Editing a helical minibinder against a PadR family regulator

The target, a PadR family transcriptional regulator from the TACK group: MIPMPRSYHGHGALRGLVLWVLSQSPANGAEIISTIEKMWWGLWRPSPGAVYPLLSSMAEEGVISRGPDGRYELTERGRRELEESYWVPQRKPMSVDVAIEELDGYVRYLEEVRGSGSLAGRGKRIAEIAERLRRLSEDA

The starting binder, 73 residues long: SSDDDLEELLRELERRFDAYMEAAFEFAKEQREAKRRGDTEEARRARAKLDDAMGNAMDIWFRIMKLKARMAQ

Co-folded model of the target and the binder:
């Protein structure tokens, strides 16, 4: 029997890494992803579709706060969670709502990196994806 | 003694961490190979296995860090 794969999209280990990264310095979502990738020497890069919804949830819980420059910081509650918590991986089953959340996370990542010129030459591909999403919204 | 018990737990956690990291390296290799061949389905499956191995490794990594901090007191 093939076991259900553990998903790092849950609150467990990825949540702990976010807390740890922010304990070192404030960071926005793209900087958090880059820092985690560097921690693992490029071996593993968390997906924006998992990171950004997690950041939103953690901010709503009061564990992190977002400053005016878009960088997150740990709150005192977040520092206590890092020091005391045992991360238990939490798997979210794939669903329409989860898929939409992940799409939103990728869009937020692209918005954060566009100032660096990272979107140059990619407008057609983005427009094609946008048109497909528009058609999905019409069929709903 | 309790110090010996903690050191034995640490060594066991480190062995488990190393095993998951070794698996992660293998799955990352599988993903690179699949991408090079243009096999997008194999690449997606390999990525899922990599994510799972890394999730397990990271859970253990936090346990190791906490145990080491306790042992330094």
């Amino acid at each position: 029997m093939i076991p259900m794969p553990r998903s790092y999209h849950g609150h467990g280990a990825l949540r702990g890494l976010v807390l740890w990264v922010l304990s070192q310095s404030p960071a926005n979502g793209a900087e958090i992803i880059s820092t985690i990738e560097k921690m693992w020497w490029g071996l593993w890069r968390p997906s924006p579709g998992a990171v950004y919804p997690l950041l939103s949830s953690m901010a709503e819980e009061g564990v992190i706060s977002r400053g005016p420059d878009g960088r997150y910081e740990l709150t005192e509650r977040g520092r206590r969670e890092l020091e005391e918590s045992y991360w238990v991986p939490q798997r979210k089953p794939m669903s329409v709502d989860v898929a939409i959340e992940e799409l939103d996370g990728y869009v937020r990542y692209l918005e954060e990196v566009r100032g660096s010129g990272s979107l140059a030459g990619r407008g057609k591909r983005i427009a094609e994806i946008a048109e497909r999403l528009r058609r999905l919204s019409e069929d709903a | 003694s309790s110090d010996d018990d903690l050191e034995e737990l640490l060594r066991e956690l480190e062995r488990r961490f190393d095993a998951y990291m070794e698996a992660a390296f293998e799955f990352a290799k599988e993903q690179r190979e699949a991408k090079r061949r243009g096999d997008t389905e194999e690449a997606r499956r390999a990525r899922a296995k990599l994510d799972d191995a890394m999730g397990n490794a990271m859970d253990i990594w936090f346990r190791i860090m906490k145990l080491k901090a306790r042992m330094a007191q």

The site combined the target's helical Ala13, Gly16, Leu17, Trp20, Met39 and Trp40 with loop residues such as Leu43, Trp44 and Trp87. The binder met this largely hydrophobic surface mainly with its second helix. All structures and binding effects here were computed rather than measured, and they may be mistaken.

Each variant was built on the best design so far, the incumbent, and compared with it.

D5R/L6D/G55L ranked worse than the starting design. The binder's Asp5 and Leu6 had no lasting contact with the target, while Gly55 grazed the target's Ala13. The variant could not be placed reliably, leaving the responsible edit unclear.

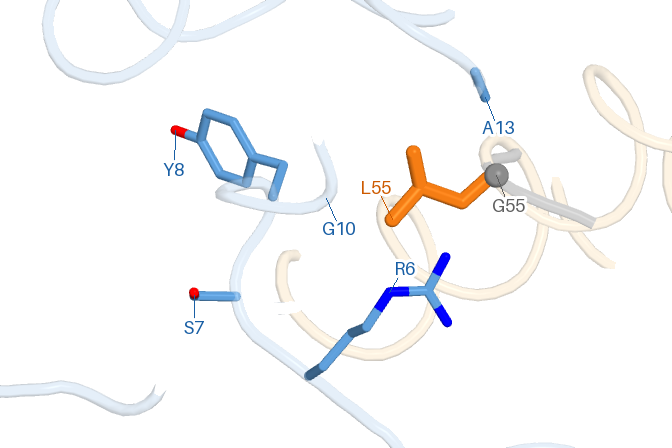
G55L beside target Arg6, Tyr8 and Ala13, with the old side chain gray, the new one orange and target residues blue. Dashes in these pictures mark polar contacts in a single prediction; some don't hold up in repeat predictions, and the text doesn't count them.

F17W/L50P was predicted to diminish binding. The binder's Phe17 had rested on target Trp40, and Leu50 on target Trp44. The new binding mode was uncertain; proline lacks the backbone NH that a helix needs, so it may have disrupted the second helix.

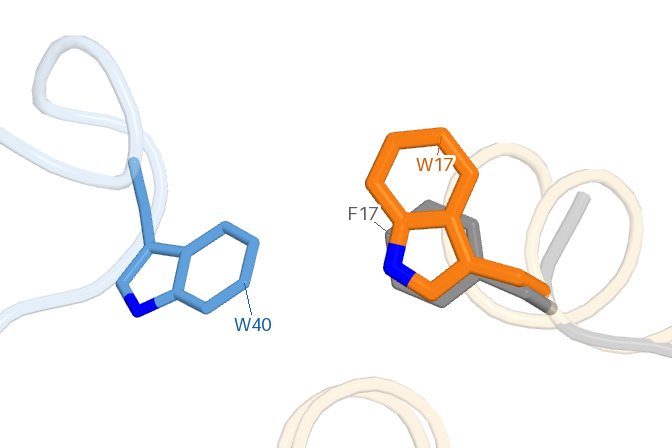
F17W near target Trp40, with the variant laid onto the earlier pose.

G55L/I60T gave a predicted loss, with no dependable placement. The binder's Ile60 had no stable partner on the target. Leucine may have crowded target Ala13, although threonine, a poorer helix former than isoleucine, could also have contributed.

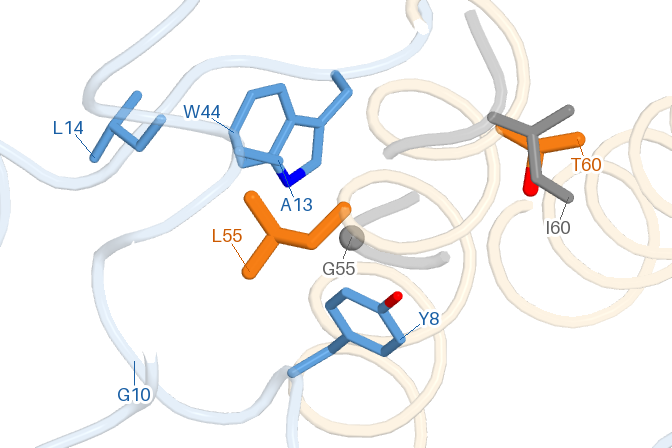
G55L and I60T with target Tyr8, Ala13, Leu14 and Trp44.

L50P/D52E/G55N was inferior by the score, and its position on the target was unresolved. It altered the binder residues that had met target Trp44, Pro5 and Ala13, respectively. Proline was again a suspect, but an unproven one.

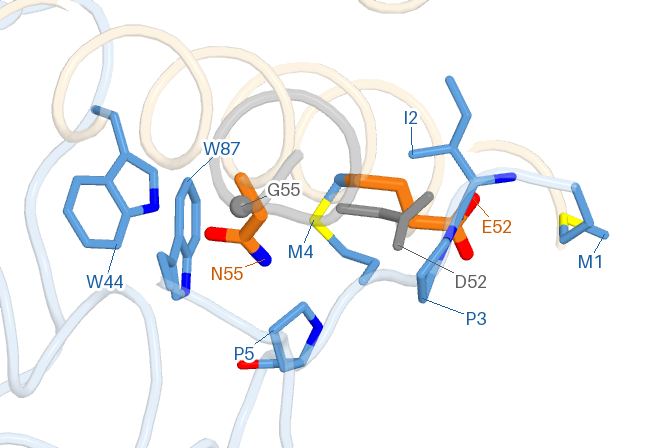
D52E and G55N with target Met4, Pro5, Trp44 and Trp87.

G55L alone was expected to reduce affinity. This single edit was enough to make the pose unreliable. Glycine has no side chain, so the likely reading is that the helix passed too close to target Ala13 to accommodate leucine.

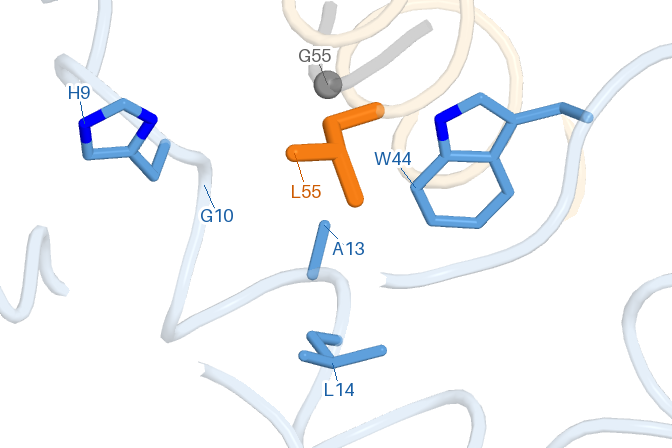
G55L beside target Gly10, Ala13, Leu14 and Trp44.

R63Q ranked about level with the incumbent and was not kept. Neither arginine nor glutamine engaged the target consistently, which suggests that this charge mattered little.

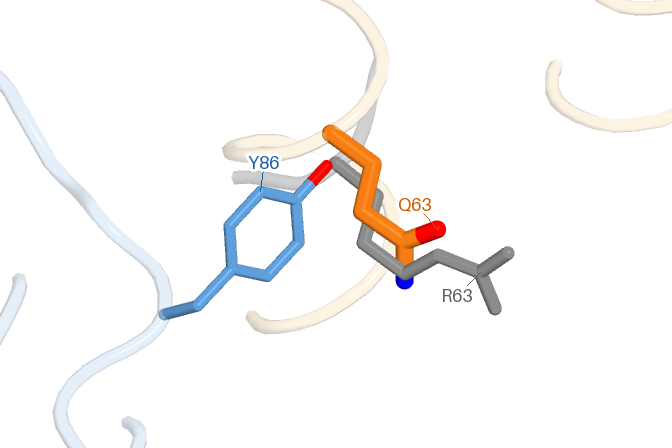
R63Q near target Tyr86.

A24W was a predicted loss. Ala24, on the binder's first helix, had just brushed target Leu43, and tryptophan left the complex poorly defined. The bulky indole probably lacked room there.

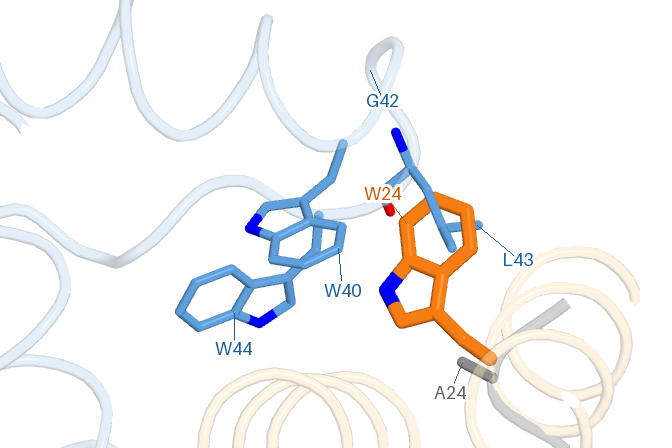
A24W with target Trp40, Leu43 and Trp44, the variant laid onto the earlier pose.

F62N/K66H ranked worse. The binder's Phe62 had lain against target Gly16, Leu17 and Trp87, while Lys66 skimmed Glu83, Glu84 and Tyr86. No clear pose emerged. Replacing an aromatic ring with a small polar amide plausibly uncovered a hydrophobic patch, though histidine's share is unknown.

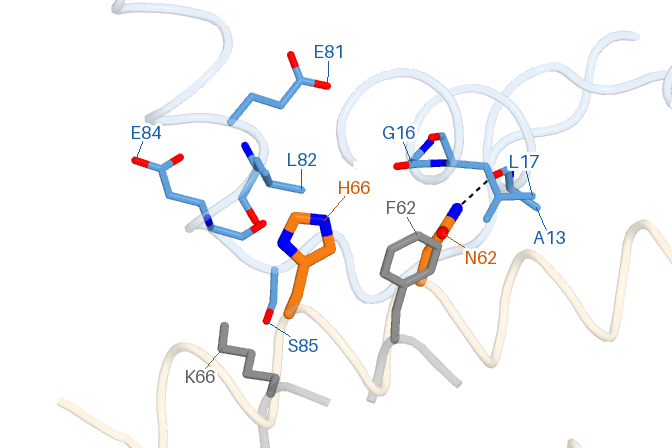
F62N and K66H with target Gly16, Leu17, Glu84 and Ser85.

F25M/R47M/D51F was predicted to diminish binding and gave no trustworthy arrangement. The binder's Phe25 had contacted target Leu43. Arg47 had hydrogen bonded to the backbone of target Arg45, and Asp51 to target Trp44 while also touching Tyr8. Methionine and phenylalanine side chains cannot reproduce those bonds, which may explain the result.

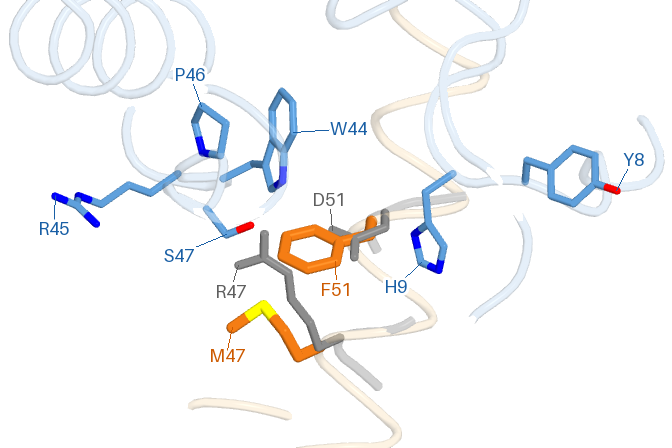
D51F and R47M with target Tyr8, Trp44 and Arg45.

F17Y/M54Q/K66L was inferior by the score, with its placement in doubt. The binder's Met54 had nestled against target Trp40 and Trp44, and Phe17 also met Trp40. Adding polar groups beside these rings may have been costly, as might removing Lys66's charge near the target's glutamates.

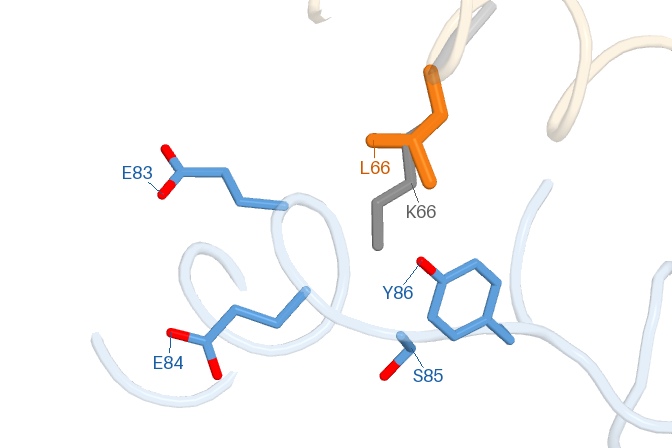
K66L near target Glu83, Glu84 and Tyr86, with the variant laid onto the earlier pose.

F25K produced a large predicted gain and became the incumbent. Lysine lay against target Leu43 as phenylalanine had, while the binder's Met21 lost its contact with target Trp40. Lysine's hydrocarbon stem can cover a leucine while its charged tip stays in water, but these contacts do not explain so large a gain.

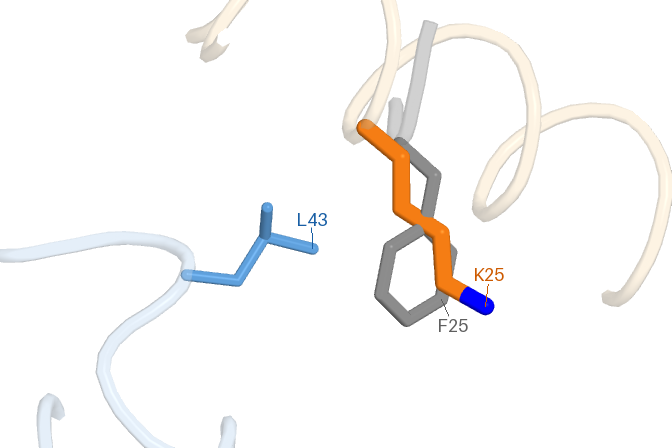
F25K beside target Leu43.

K25Y/R47Y ranked far worse, and no convincing pose remained. It restored an aromatic ring at binder position 25 and removed the arginine that bonded to target Arg45's backbone. Either edit could have been responsible.

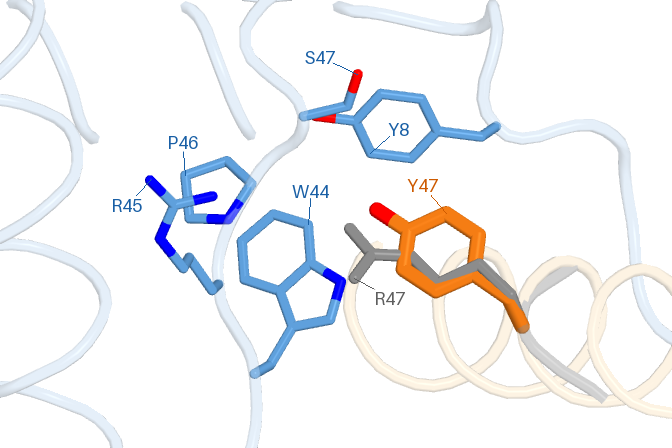
R47Y near target Trp44, Arg45 and Pro46, with the variant laid onto the earlier pose.

Y20F/R63Q/M65K was superior by the score, and all three edits were carried forward. Binder positions 20 and 63 made no persistent target contact before or after. Met65 had by then only grazed target Trp20, whereas Lys65 lightly touched both Trp20 and Val88. Lysine may suit this lightly contacting position, but the contacts changed little and no edit can be singled out.

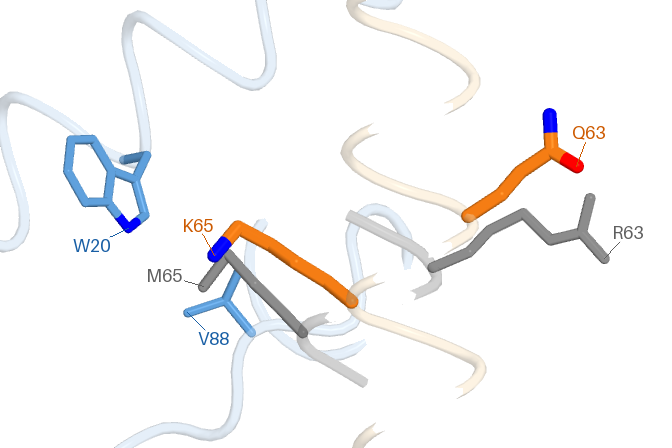
M65K and R63Q with target Trp20 and Val88.

D5R/D59A was expected to enhance affinity and became the incumbent. Binder position 5 remained without a regular partner. Asp59, initially salt bridged to target Arg6, had only brushed Ala13 in the preceding design; Ala59 now sat against target Val88.

The pose also shifted. The binder's Asn56 gained contact with target Pro89, Phe62 traded target Tyr86 for Trp87, and Lys66 left Trp87 and hydrogen bonded to the backbone of target Ser85. A small, nonpolar, helix-favoring residue may fit this loop better than a carboxylate, although D59A was never tested alone.

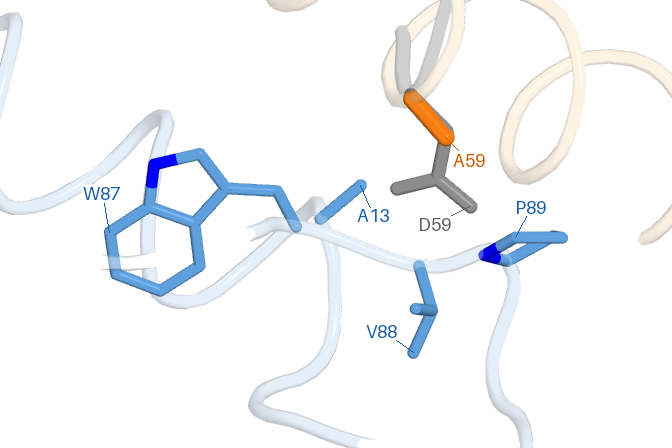
D59A with target Ala13, Trp87, Val88 and Pro89, the old binder laid onto the new pose.

A24M/M54Y brought a large predicted loss and an indeterminate pose. Both edits added bulk to the binder, one beside target Leu43 and the other against Trp40 and Trp44. Crowding at either place is plausible.

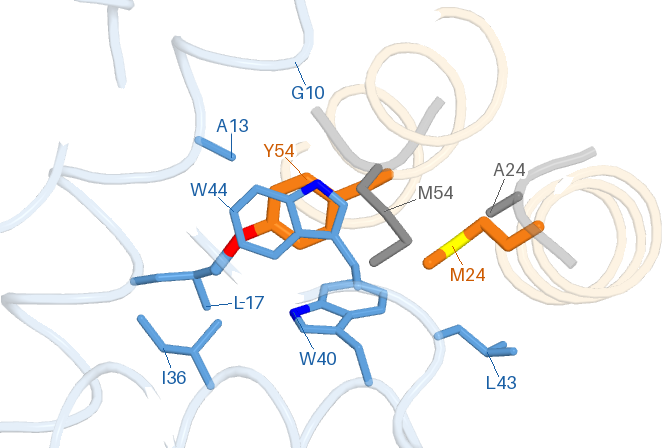
M54Y and A24M with target Trp40, Leu43 and Trp44.

M54E was predicted to diminish binding sharply. Methionine's contacts with target Trp40 and Trp44 gave way to an uncertain placement. Burying a carboxylate against these rings would strip away its water with little compensation. Together with the glutamine and tyrosine variants, this suggests a need for a flexible, nonpolar side chain.

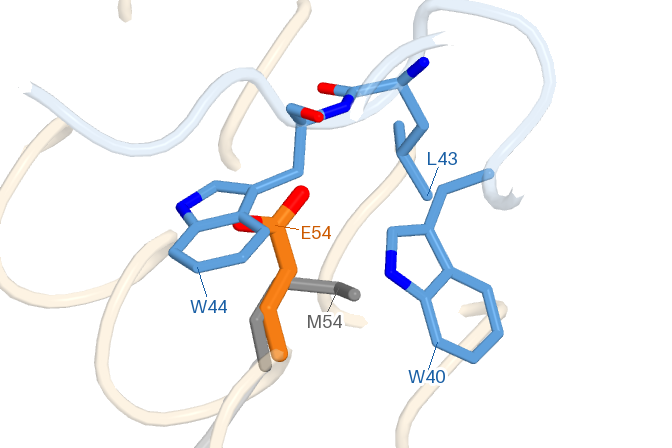
M54E with target Trp40, Leu43 and Trp44, the variant laid onto the earlier pose.

R47Y/D51N/D52E ranked far worse and could not be positioned with confidence. The binder's Arg47 and Asp51 had hydrogen bonded to the target's Arg45 backbone and Trp44, respectively, and Asp52 had by then formed a salt bridge with target Arg91. The two aspartate edits were conservative, but polar contacts depend on reach and geometry, so any of the three could have hurt.

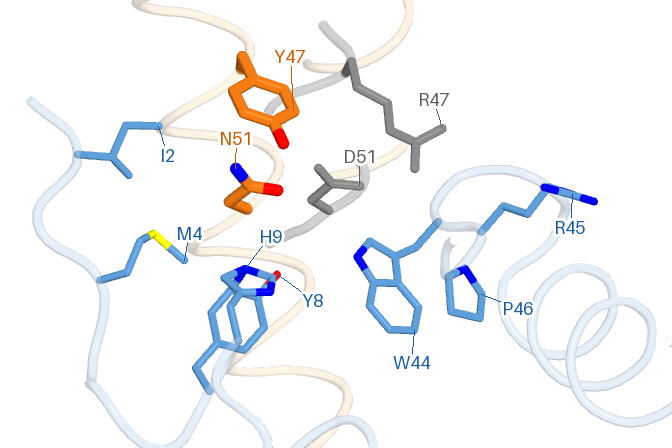
D51N and R47Y with target Tyr8, Trp44 and Arg45.

The best design overall carried D5R/Y20F/F25K/D59A/R63Q/M65K. It ranked far better than the start, and its interface was predicted with confidence.

Its sequence: SSDDRLEELLRELERRFDAFMEAAKEFAKEQREAKRRGDTEEARRARAKLDDAMGNAMAIWFQIKKLKARMAQ

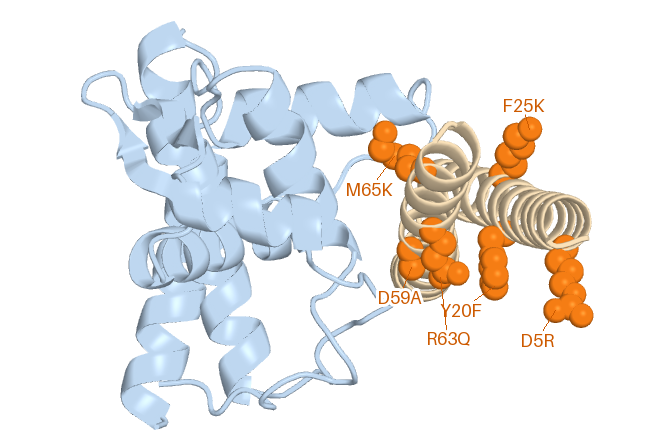
The final complex, with the target pale blue, the binder pale orange and side chains that differ from the start as orange spheres.

Against this target, the predictions favor a hydrophobic core on the binder's second helix. Leu50, Met54 and Met58 covered the target's Trp40 and Trp44 region, helped by Phe17 from the first helix. The binder's aromatic Trp61 and Phe62 met the surface around target Leu17, Trp20 and Trp87. Met58 and Trp61 were never edited, so their importance rests on contacts alone.

Around that core, the predictions favor lysine at binder position 25, the clearest single gain, and little bulk at positions 24 and 55. With less certainty, they favor Ala59 against target Val88, Lys65 near target Trp20, and retaining the polar contacts of the binder's Arg47, Asp51, Asp52 and Lys66. They argue most directly against a negative charge at position 54, tryptophan at 24 and leucine at 55. Proline at 50 and a small polar residue at 62 also look best avoided, though both were tried only alongside other edits.